# A helical minibinder against a Sphingomonadaceae copper-binding protein

A methionine in a loop is the most distinctive residue of this site on a copper-binding protein from Sphingomonadaceae. Nearby lie a tryptophan, further methionines and strands rich in threonine. The 73-residue minibinder meets this surface with its second and third helices.

Target sequence: MKLTHSMRAASILLLVPIATGAFAQAGKPSAAAMKTGNGMGAITAVDAKGGTVTIKHGPIPSIGWPAMTMTFKAAPPSLLKGLRSGQRVAFTARAKGMAAEVTAISPH

Starting binder: SEAAERLMRRFFREFVRGYPQLSREEVREYYREMRAQYRLFERPTGGRATEEEYREAFFSLLFLLKRAIREAQ

Predicted complex (target, then binder):
């Protein structure tokens, strides 16, 4: 992490509280808030070893995402068992900054 | 692939021209974040994604960068 000014611009994905304000809400991120939402789309790739799935999905309004292609980490990775490219899926996404996870995913 | 990475760098350079307020250090940090996400996309494709698929992935990452920059300001 760079100096405070650089950290403000670059640290959105790497949320470390750098608050020197005493106890002003431990654990509260000083950067991007966690957002969750449900989506649907087609799997374009699965990386079972890396624990990721790439989905070309429709809009997810609750997190302000348009239709787009995104690579999600699976939390837990076992969610990816049996999934294949080309499958249409419904999923629950958890997003912070540029990082995203699926916490539930199933064929639709 | 090396061609996809050159395309990513070109897209990123054009994108940051719209944000002249960013310091060189901030630009480097945003690029590192975009590249990290690109590598998650690239690993399972093994360079087999179509040009259209790469463009879609990069546009998605640029959308997220735009939001990150706006939220940081």
């Amino acid at each position: 992490m760079k100096l405070t000014h650089s950290m403000r611009a670059a640290s959105i994905l790497l949320l470390v509280p750098i608050a020197t304000g005493a106890f002003a809400q431990a654990g509260k991120p000083s950067a991007a808030a966690m957002k969750t939402g449900n989506g649907m789309g087609a799997i374009t790739a699965v990386d079972a070893k890396g624990g990721t799935v790439t989905i070309k999905h429709g809009p997810i309004p609750s997190i302000g995402w348009p239709a787009m292609t995104m690579t999600f980490k699976a939390a837990p990775p076992s969610l990816l068992k049996g999934l294949r490219s080309g499958q249409r899926v419904a999923f629950t996404a958890r997003a912070k900054g540029m990082a995203a996870e699926v916490t539930a995913i199933s064929p639709h | 692939s090396e061609a996809a990475e050159r395309l990513m760098r070109r897209f990123f350079r054009e994108f940051v021209r719209g944000y002249p307020q960013l310091s060189r250090e901030e630009v480097r940090e945003y690029y590192r974040e975009m590249r990290a996400q690109y590598r998650l996309f690239e690993r399972p494709t093994g360079g087999r994604a179509t040009e259209e698929e790469y463009r879609e992935a990069f546009f998605s990452l640029l959308f997220l960068l735009k939001r990150a920059i706006r939220e940081a300001q």

At the start, binder Q37, L61, L64 and L65 gather around that methionine, target M98. The end of helix 2 lies across the target's strands, while helix 3 runs past target W65 and M68. Every structure and every change in binding here is predicted, not measured. Each design is made from, and compared with, the best so far, called the template.

## Helix 2 and the tryptophan–methionine patch

I'd call Y30V/E33Y a predicted loser for binding, by a wide margin. In the template, Y30 on helix 2 has no lasting contact with the target, and E33 only grazes target M98. The variant cannot be placed reliably on the target. Such sparse contacts do not explain the drop, and neither mutation can be singled out.

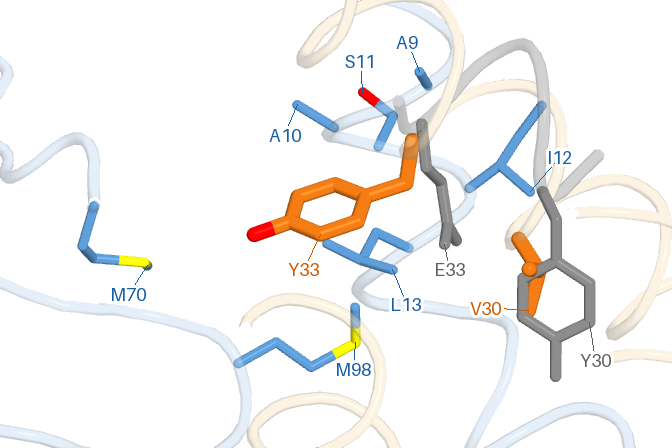
Y30V/E33Y, with old side chains gray, new ones orange and target residues, including M70 and M98, blue. Each close-up shows one of several predicted models, with close polar atoms joined by dashes; the text counts only contacts that most of the models share.

With L40I/R67Q, the modelled binder appears to bind far less tightly. L40 on helix 2 rests against target T71 and K73, while R67 on helix 3 hydrogen-bonds to the backbone of target I63 and G64. No dependable binding mode remains. Isoleucine branches closer to the backbone and glutamine has less reach than arginine, so either could be responsible.

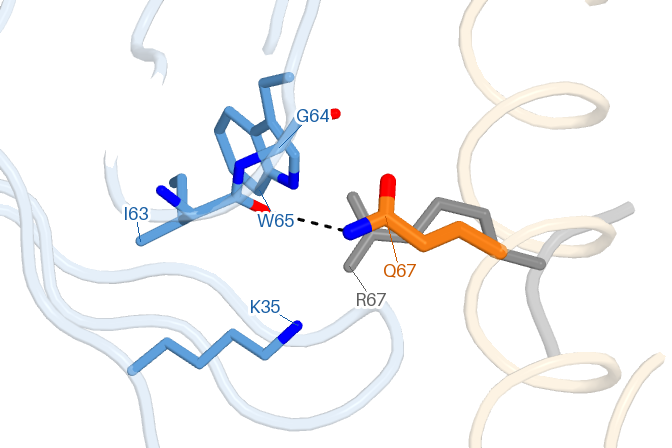
R67Q beside target K35, I63, G64 and W65.

In the event of L64F, predicted affinity falls steeply. L64 on helix 3 nestles among target W65, M68, M70 and M98, and with phenylalanine there the binder's placement becomes uncertain. Both side chains are hydrophobic, so I infer that this patch selects for shape and has no room for a rigid ring.

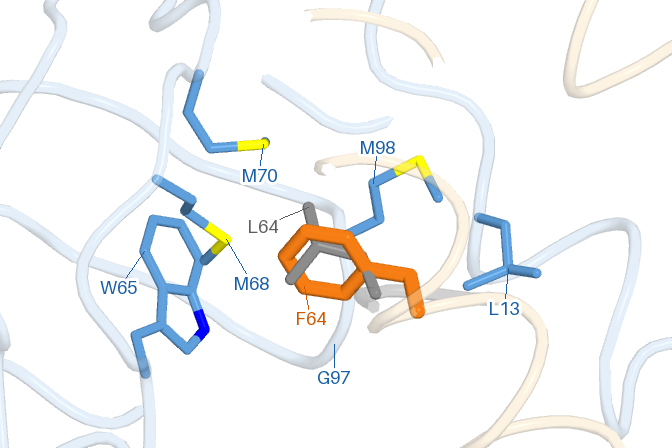
L64F among target W65, M68, M70 and M98.

Computed binding after P44Y is far worse than that of the template. P44, at the end of helix 2, sits against target A45 and D47, whereas the tyrosine variant finds no convincing position on the target. A large ring probably cannot fit where the helix comes so close to the strand.

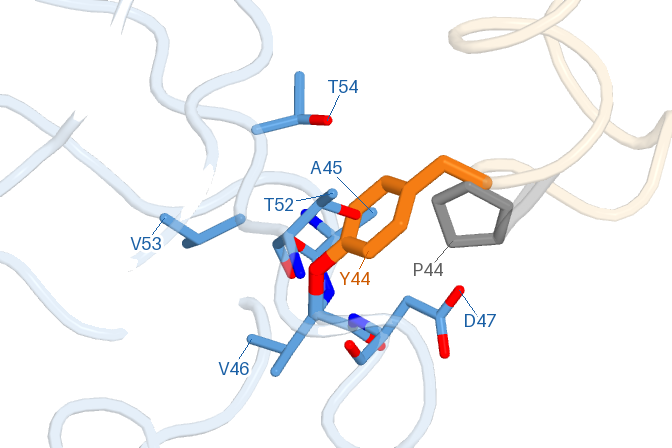
P44Y near target A45, V46, D47, T52 and T54.

## Helix 3 and the contacts along the strands

I'd call F58L a predicted winner for binding. Neither residue at this helix 3 position keeps contact with the target. Elsewhere, binder L40 eases off target K73, and binder R43 loses its packing against target D47 but keeps the salt bridge. These contacts do not explain the gain, which may come from packing within the binder. F58L joins the template.

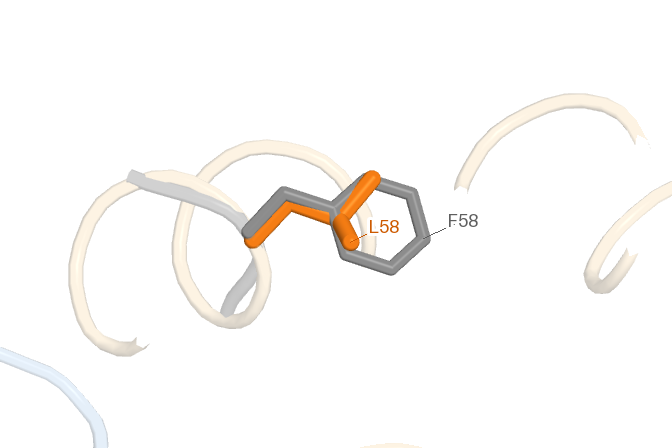
F58L, with no target residue close enough to be drawn.

With E33R/L40I, the binder is expected to bind much less tightly. R33 brushes target M98 as the glutamate does. I40 presses on target T71, where this template's L40 only skims target T52, T71 and K73. However, the binder shifts and its Q37 comes off target M98. Both designs containing L40I fare badly, which casts suspicion on a β-branched residue in this helix, though neither isolates it.

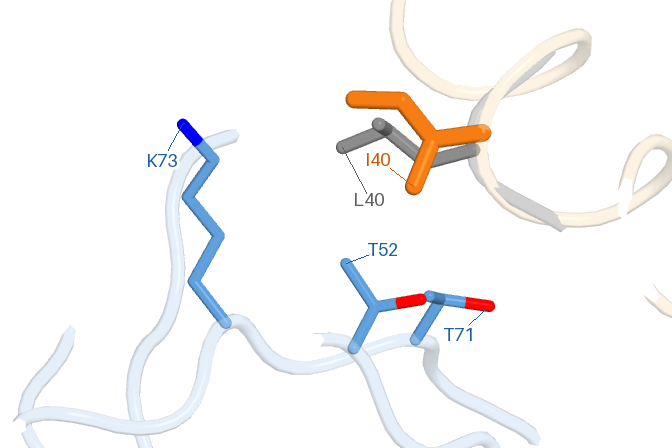
L40I facing target T52, T71 and K73.

In the event of S60P, affinity is predicted to drop sharply. S60 on helix 3 lies against target M68 and hydrogen-bonds to the backbone of target T69. Proline keeps the packing but loses the bond, and probably strains the helix too. The binder moves, taking its F41 off target T54 and its P44 off target A45 and D47.

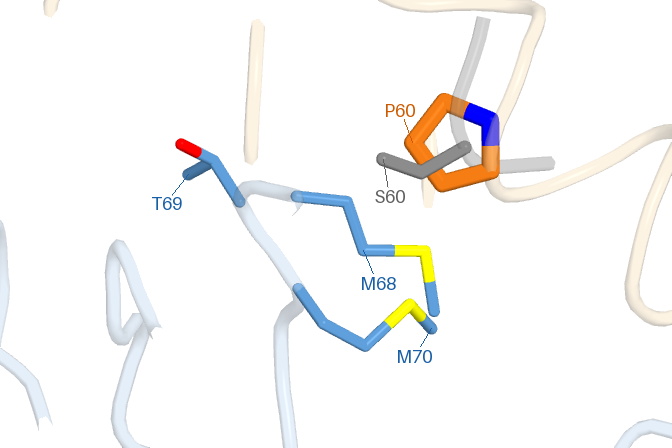
S60P alongside target M68, T69 and M70.

Modelled binding after F41E/R43K is much weaker than the template's. On helix 2, F41 covers target T54 and R43 forms a salt bridge with target D47. The variant has no trustworthy bound structure. Lysine keeps the positive charge, so trading an aromatic ring for a carboxylate looks the harsher change, but the two are not separated.

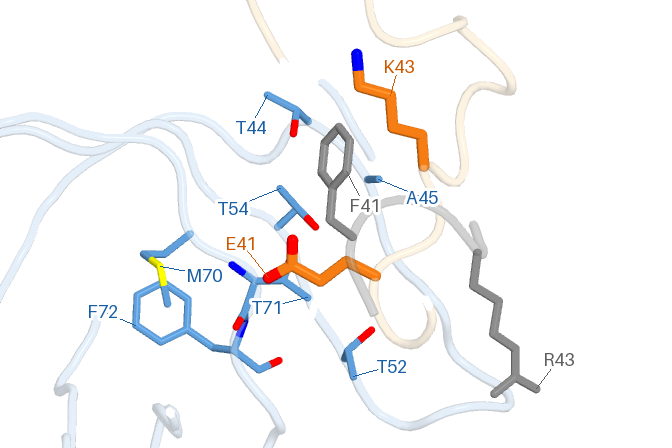
F41E/R43K laid onto the earlier design's pose, near target A45, T52, T54 and T71.

I'd call Q37N/E56I a heavy loser for predicted binding. Q37 on helix 2 leans on target M98, and E56 on helix 3 pairs with target K56. Asparagine is shorter, isoleucine cannot form a salt bridge, and the variant no longer docks in a well-defined way. This design alone cannot say which matters more.

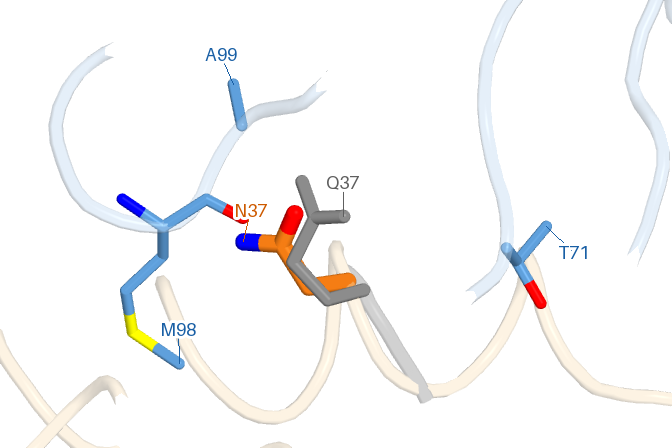
Q37N laid onto the earlier design's pose, with target T71, M98 and A99.

With P44A, the modelled binder appears to bind more tightly. Proline's packing against target A45 and D47 gives way to light contact spread over target A45, V46, D47, T52, T54 and T71. Alanine is small and suits a helical backbone, so it may let helix 2 settle against the strands, where tyrosine seems too bulky. The template now carries F58L and P44A.

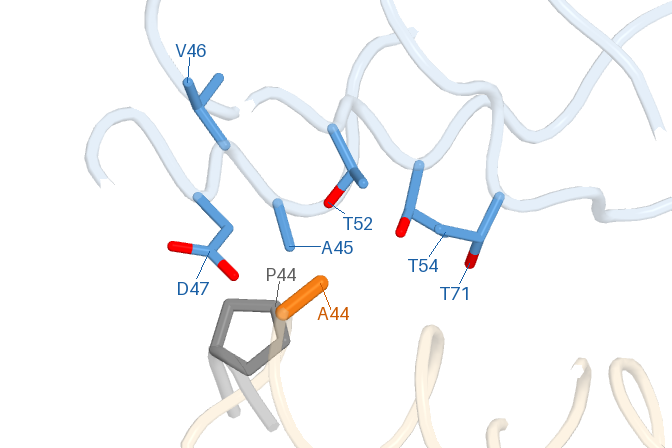
P44A with target A45, V46, D47, T52, T54 and T71.

## Backbone hydrogen bonds and the flanks of the site

In the event of S60N, computed affinity decreases greatly. Asparagine keeps both the contact with target M68 and the hydrogen bond to the backbone of target T69. Yet binder L40, F41 and E56 lose their respective holds on target T71, T54 and K56. The longer side chain may prop the surfaces apart. Together with the proline result, this suggests a need for a residue that is both small and able to hydrogen-bond.

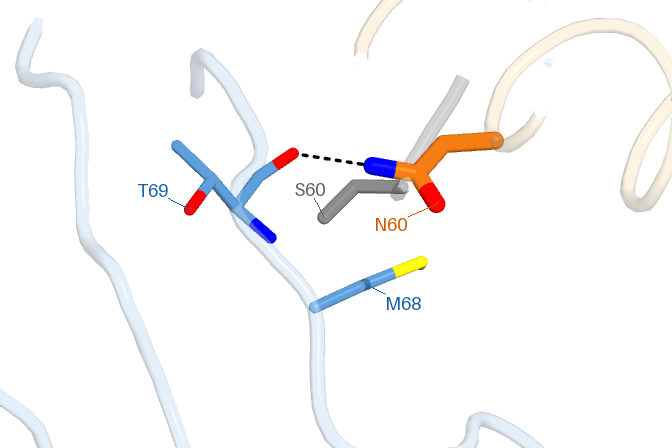
S60N next to target M68 and T69.

Predicted binding after R67Y is far below that of the template. Binder R67 sits near a like charge, target K35, but bonds to the backbone of target I63 and G64. Tyrosine hydrogen-bonds to that lysine instead, and the binder changes position. Gripping the loop backbone seems to be worth more than relieving the repulsion, which also fits the design containing R67Q.

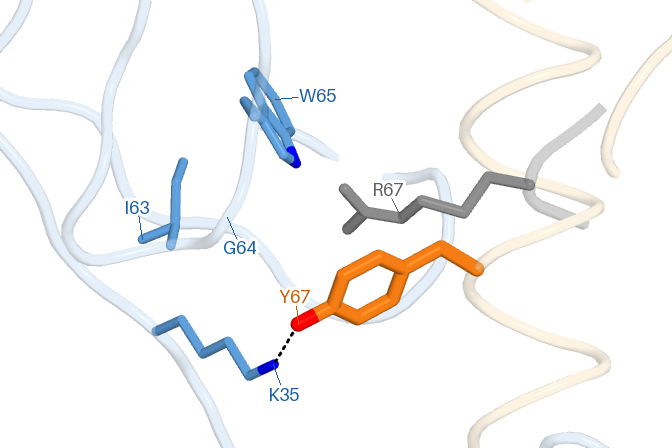
R67Y with target K35, I63, G64 and W65.

I'd call F41S/A72I a loser for modelled binding, and by a long way. S41 gives up the ring's packing on target T54 for a hydrogen bond to target T71. Position 72 on helix 3 has no stable target contact with either residue. The binder slips, and its Q37, L40 and F63 part from target M98, T71 and W65 respectively. Losing F41 is the likelier cause, though it is never mutated alone.

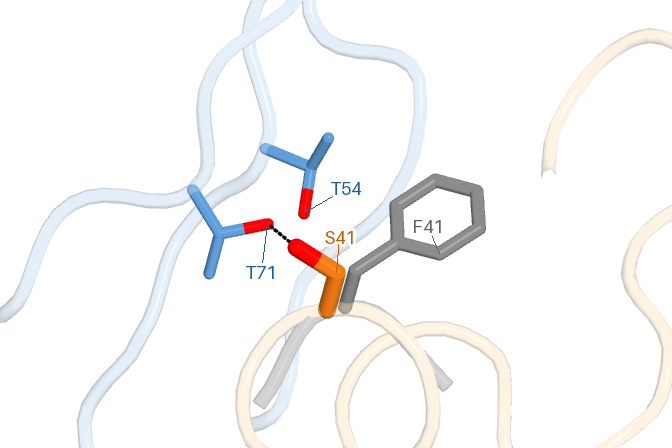
F41S near target T54 and T71.

With E29D/L61F, the binder is predicted to hold the target far less tightly. Neither acid at position 29 on helix 2 engages the target. L61 on helix 3 fits against target M98, while F61 only just reaches it in a shifted complex. As at binder position 64, a ring may suit the space less well than leucine, but E29D could contribute.

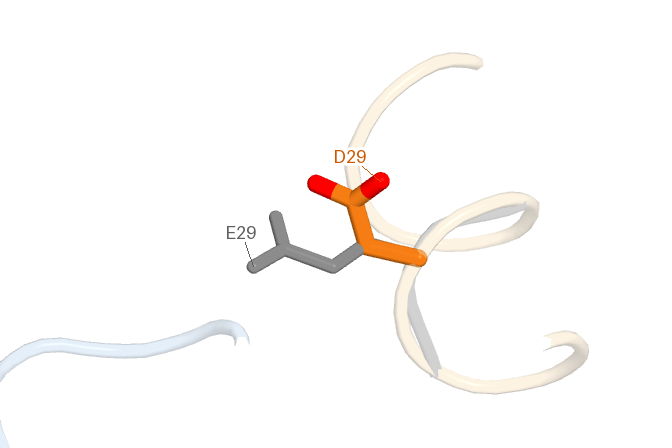
E29D, with the old binder laid onto the new pose and no target residue near enough to be drawn.

In the event of E56N, affinity is expected to stay put. The salt bridge to target K56 disappears and N56 merely brushes target T69, while binder F63 gains contact with target M68. The bridge seems dispensable, or the new packing makes up for it. The template keeps E56.

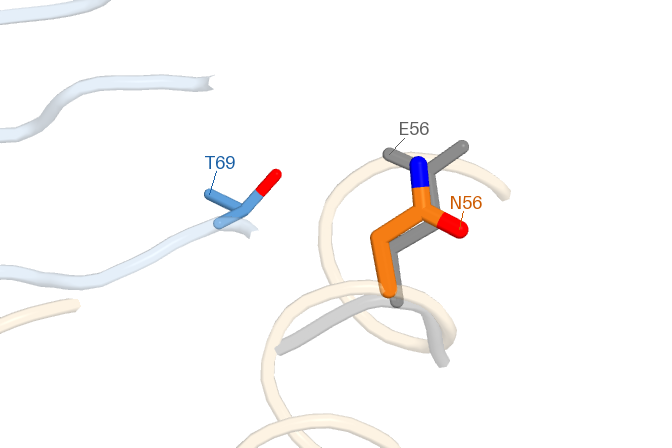
E56N near target T69, with the old binder laid onto the new pose.

## Around the loop methionine

Computed binding after L65R is much poorer than the template's. Arginine on helix 3 still lies against target M98, as leucine does, but binder L40 loses target T71 and binder F63 loses target W65. A long, charged side chain beside the nonpolar methionine may disturb the wider fit.

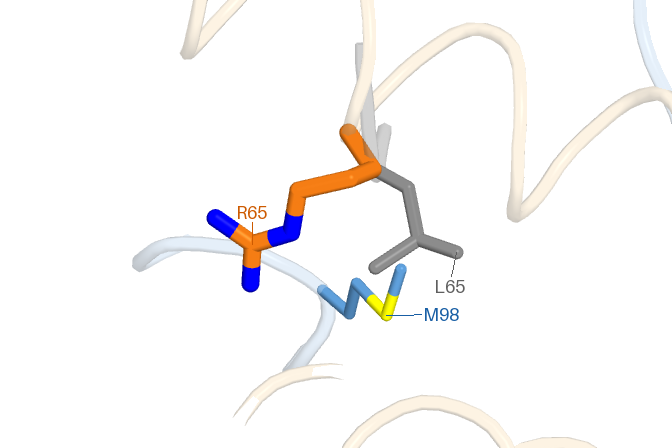
L65R beside target M98.

I'd call E26Q/M34L neutral for predicted binding. Position 26 on helix 2 makes no persistent target contact either way, and L34 takes over from binder M34 against target M98, a conservative hydrophobic swap. Binder L40 loses target T71 here too, so that loss alone probably does not explain the earlier drops. Neither mutation is carried forward.

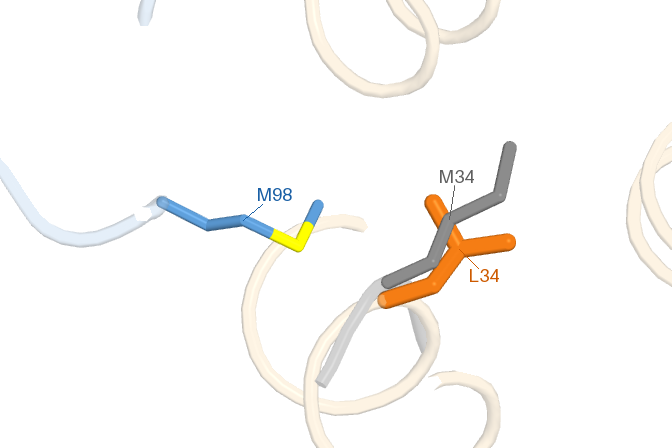
M34L next to target M98.

With A4G/M34F, the modelled binder appears to bind the target more tightly. Position 4 on helix 1 stays out of the interface, and F34 keeps the contact with target M98. Aromatic rings often pair well with methionine sulfur, which could give phenylalanine an edge over methionine or leucine here. A4G comes with it, however, so neither gets sole credit. Both enter the template.

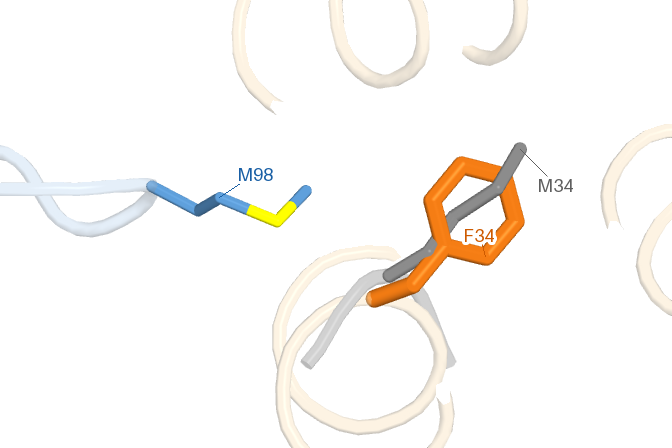
M34F with target M98.

## The interface as a whole

The best design overall is A4G/M34F/P44A/F58L. It ranks far above the start in predicted binding, and its interface is modelled with confidence.

Final binder: SEAGERLMRRFFREFVRGYPQLSREEVREYYREFRAQYRLFERATGGRATEEEYREALFSLLFLLKRAIREAQ

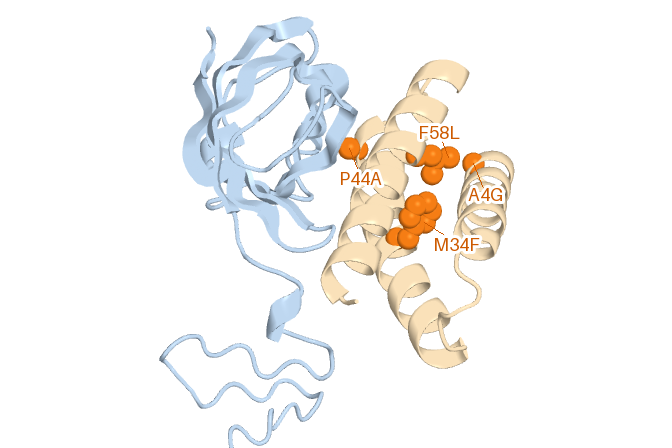
The final complex, with the target pale blue, the binder pale orange and side chains that differ from the start as orange spheres.

The predictions favor a largely hydrophobic cradle for target M98, made of binder F34, L61, L64 and L65 and edged by E33 and Q37. Binder L64 also reaches target W65, M68 and M70, while binder F63 covers target W65 and P66. Leucine is preferred to phenylalanine at binder position 64, to arginine at 65 and, less certainly, to phenylalanine at 61.

They also favor hydrogen bonds to the target's backbone, from a small serine at binder position 60 and a long arginine at 67. The salt bridge from binder E56 looks optional. Over the strands, the favored binder has a small alanine at 44 and keeps L40, F41 and R43, though the evidence for those three comes only from paired mutations. Outside the interface, leucine is preferred to phenylalanine at 58. The binder changes to avoid are bulk at 44, 60 or 64, proline at 60, positive charge at 65, loss of the arginine at 67 and, probably, a polar residue at 41.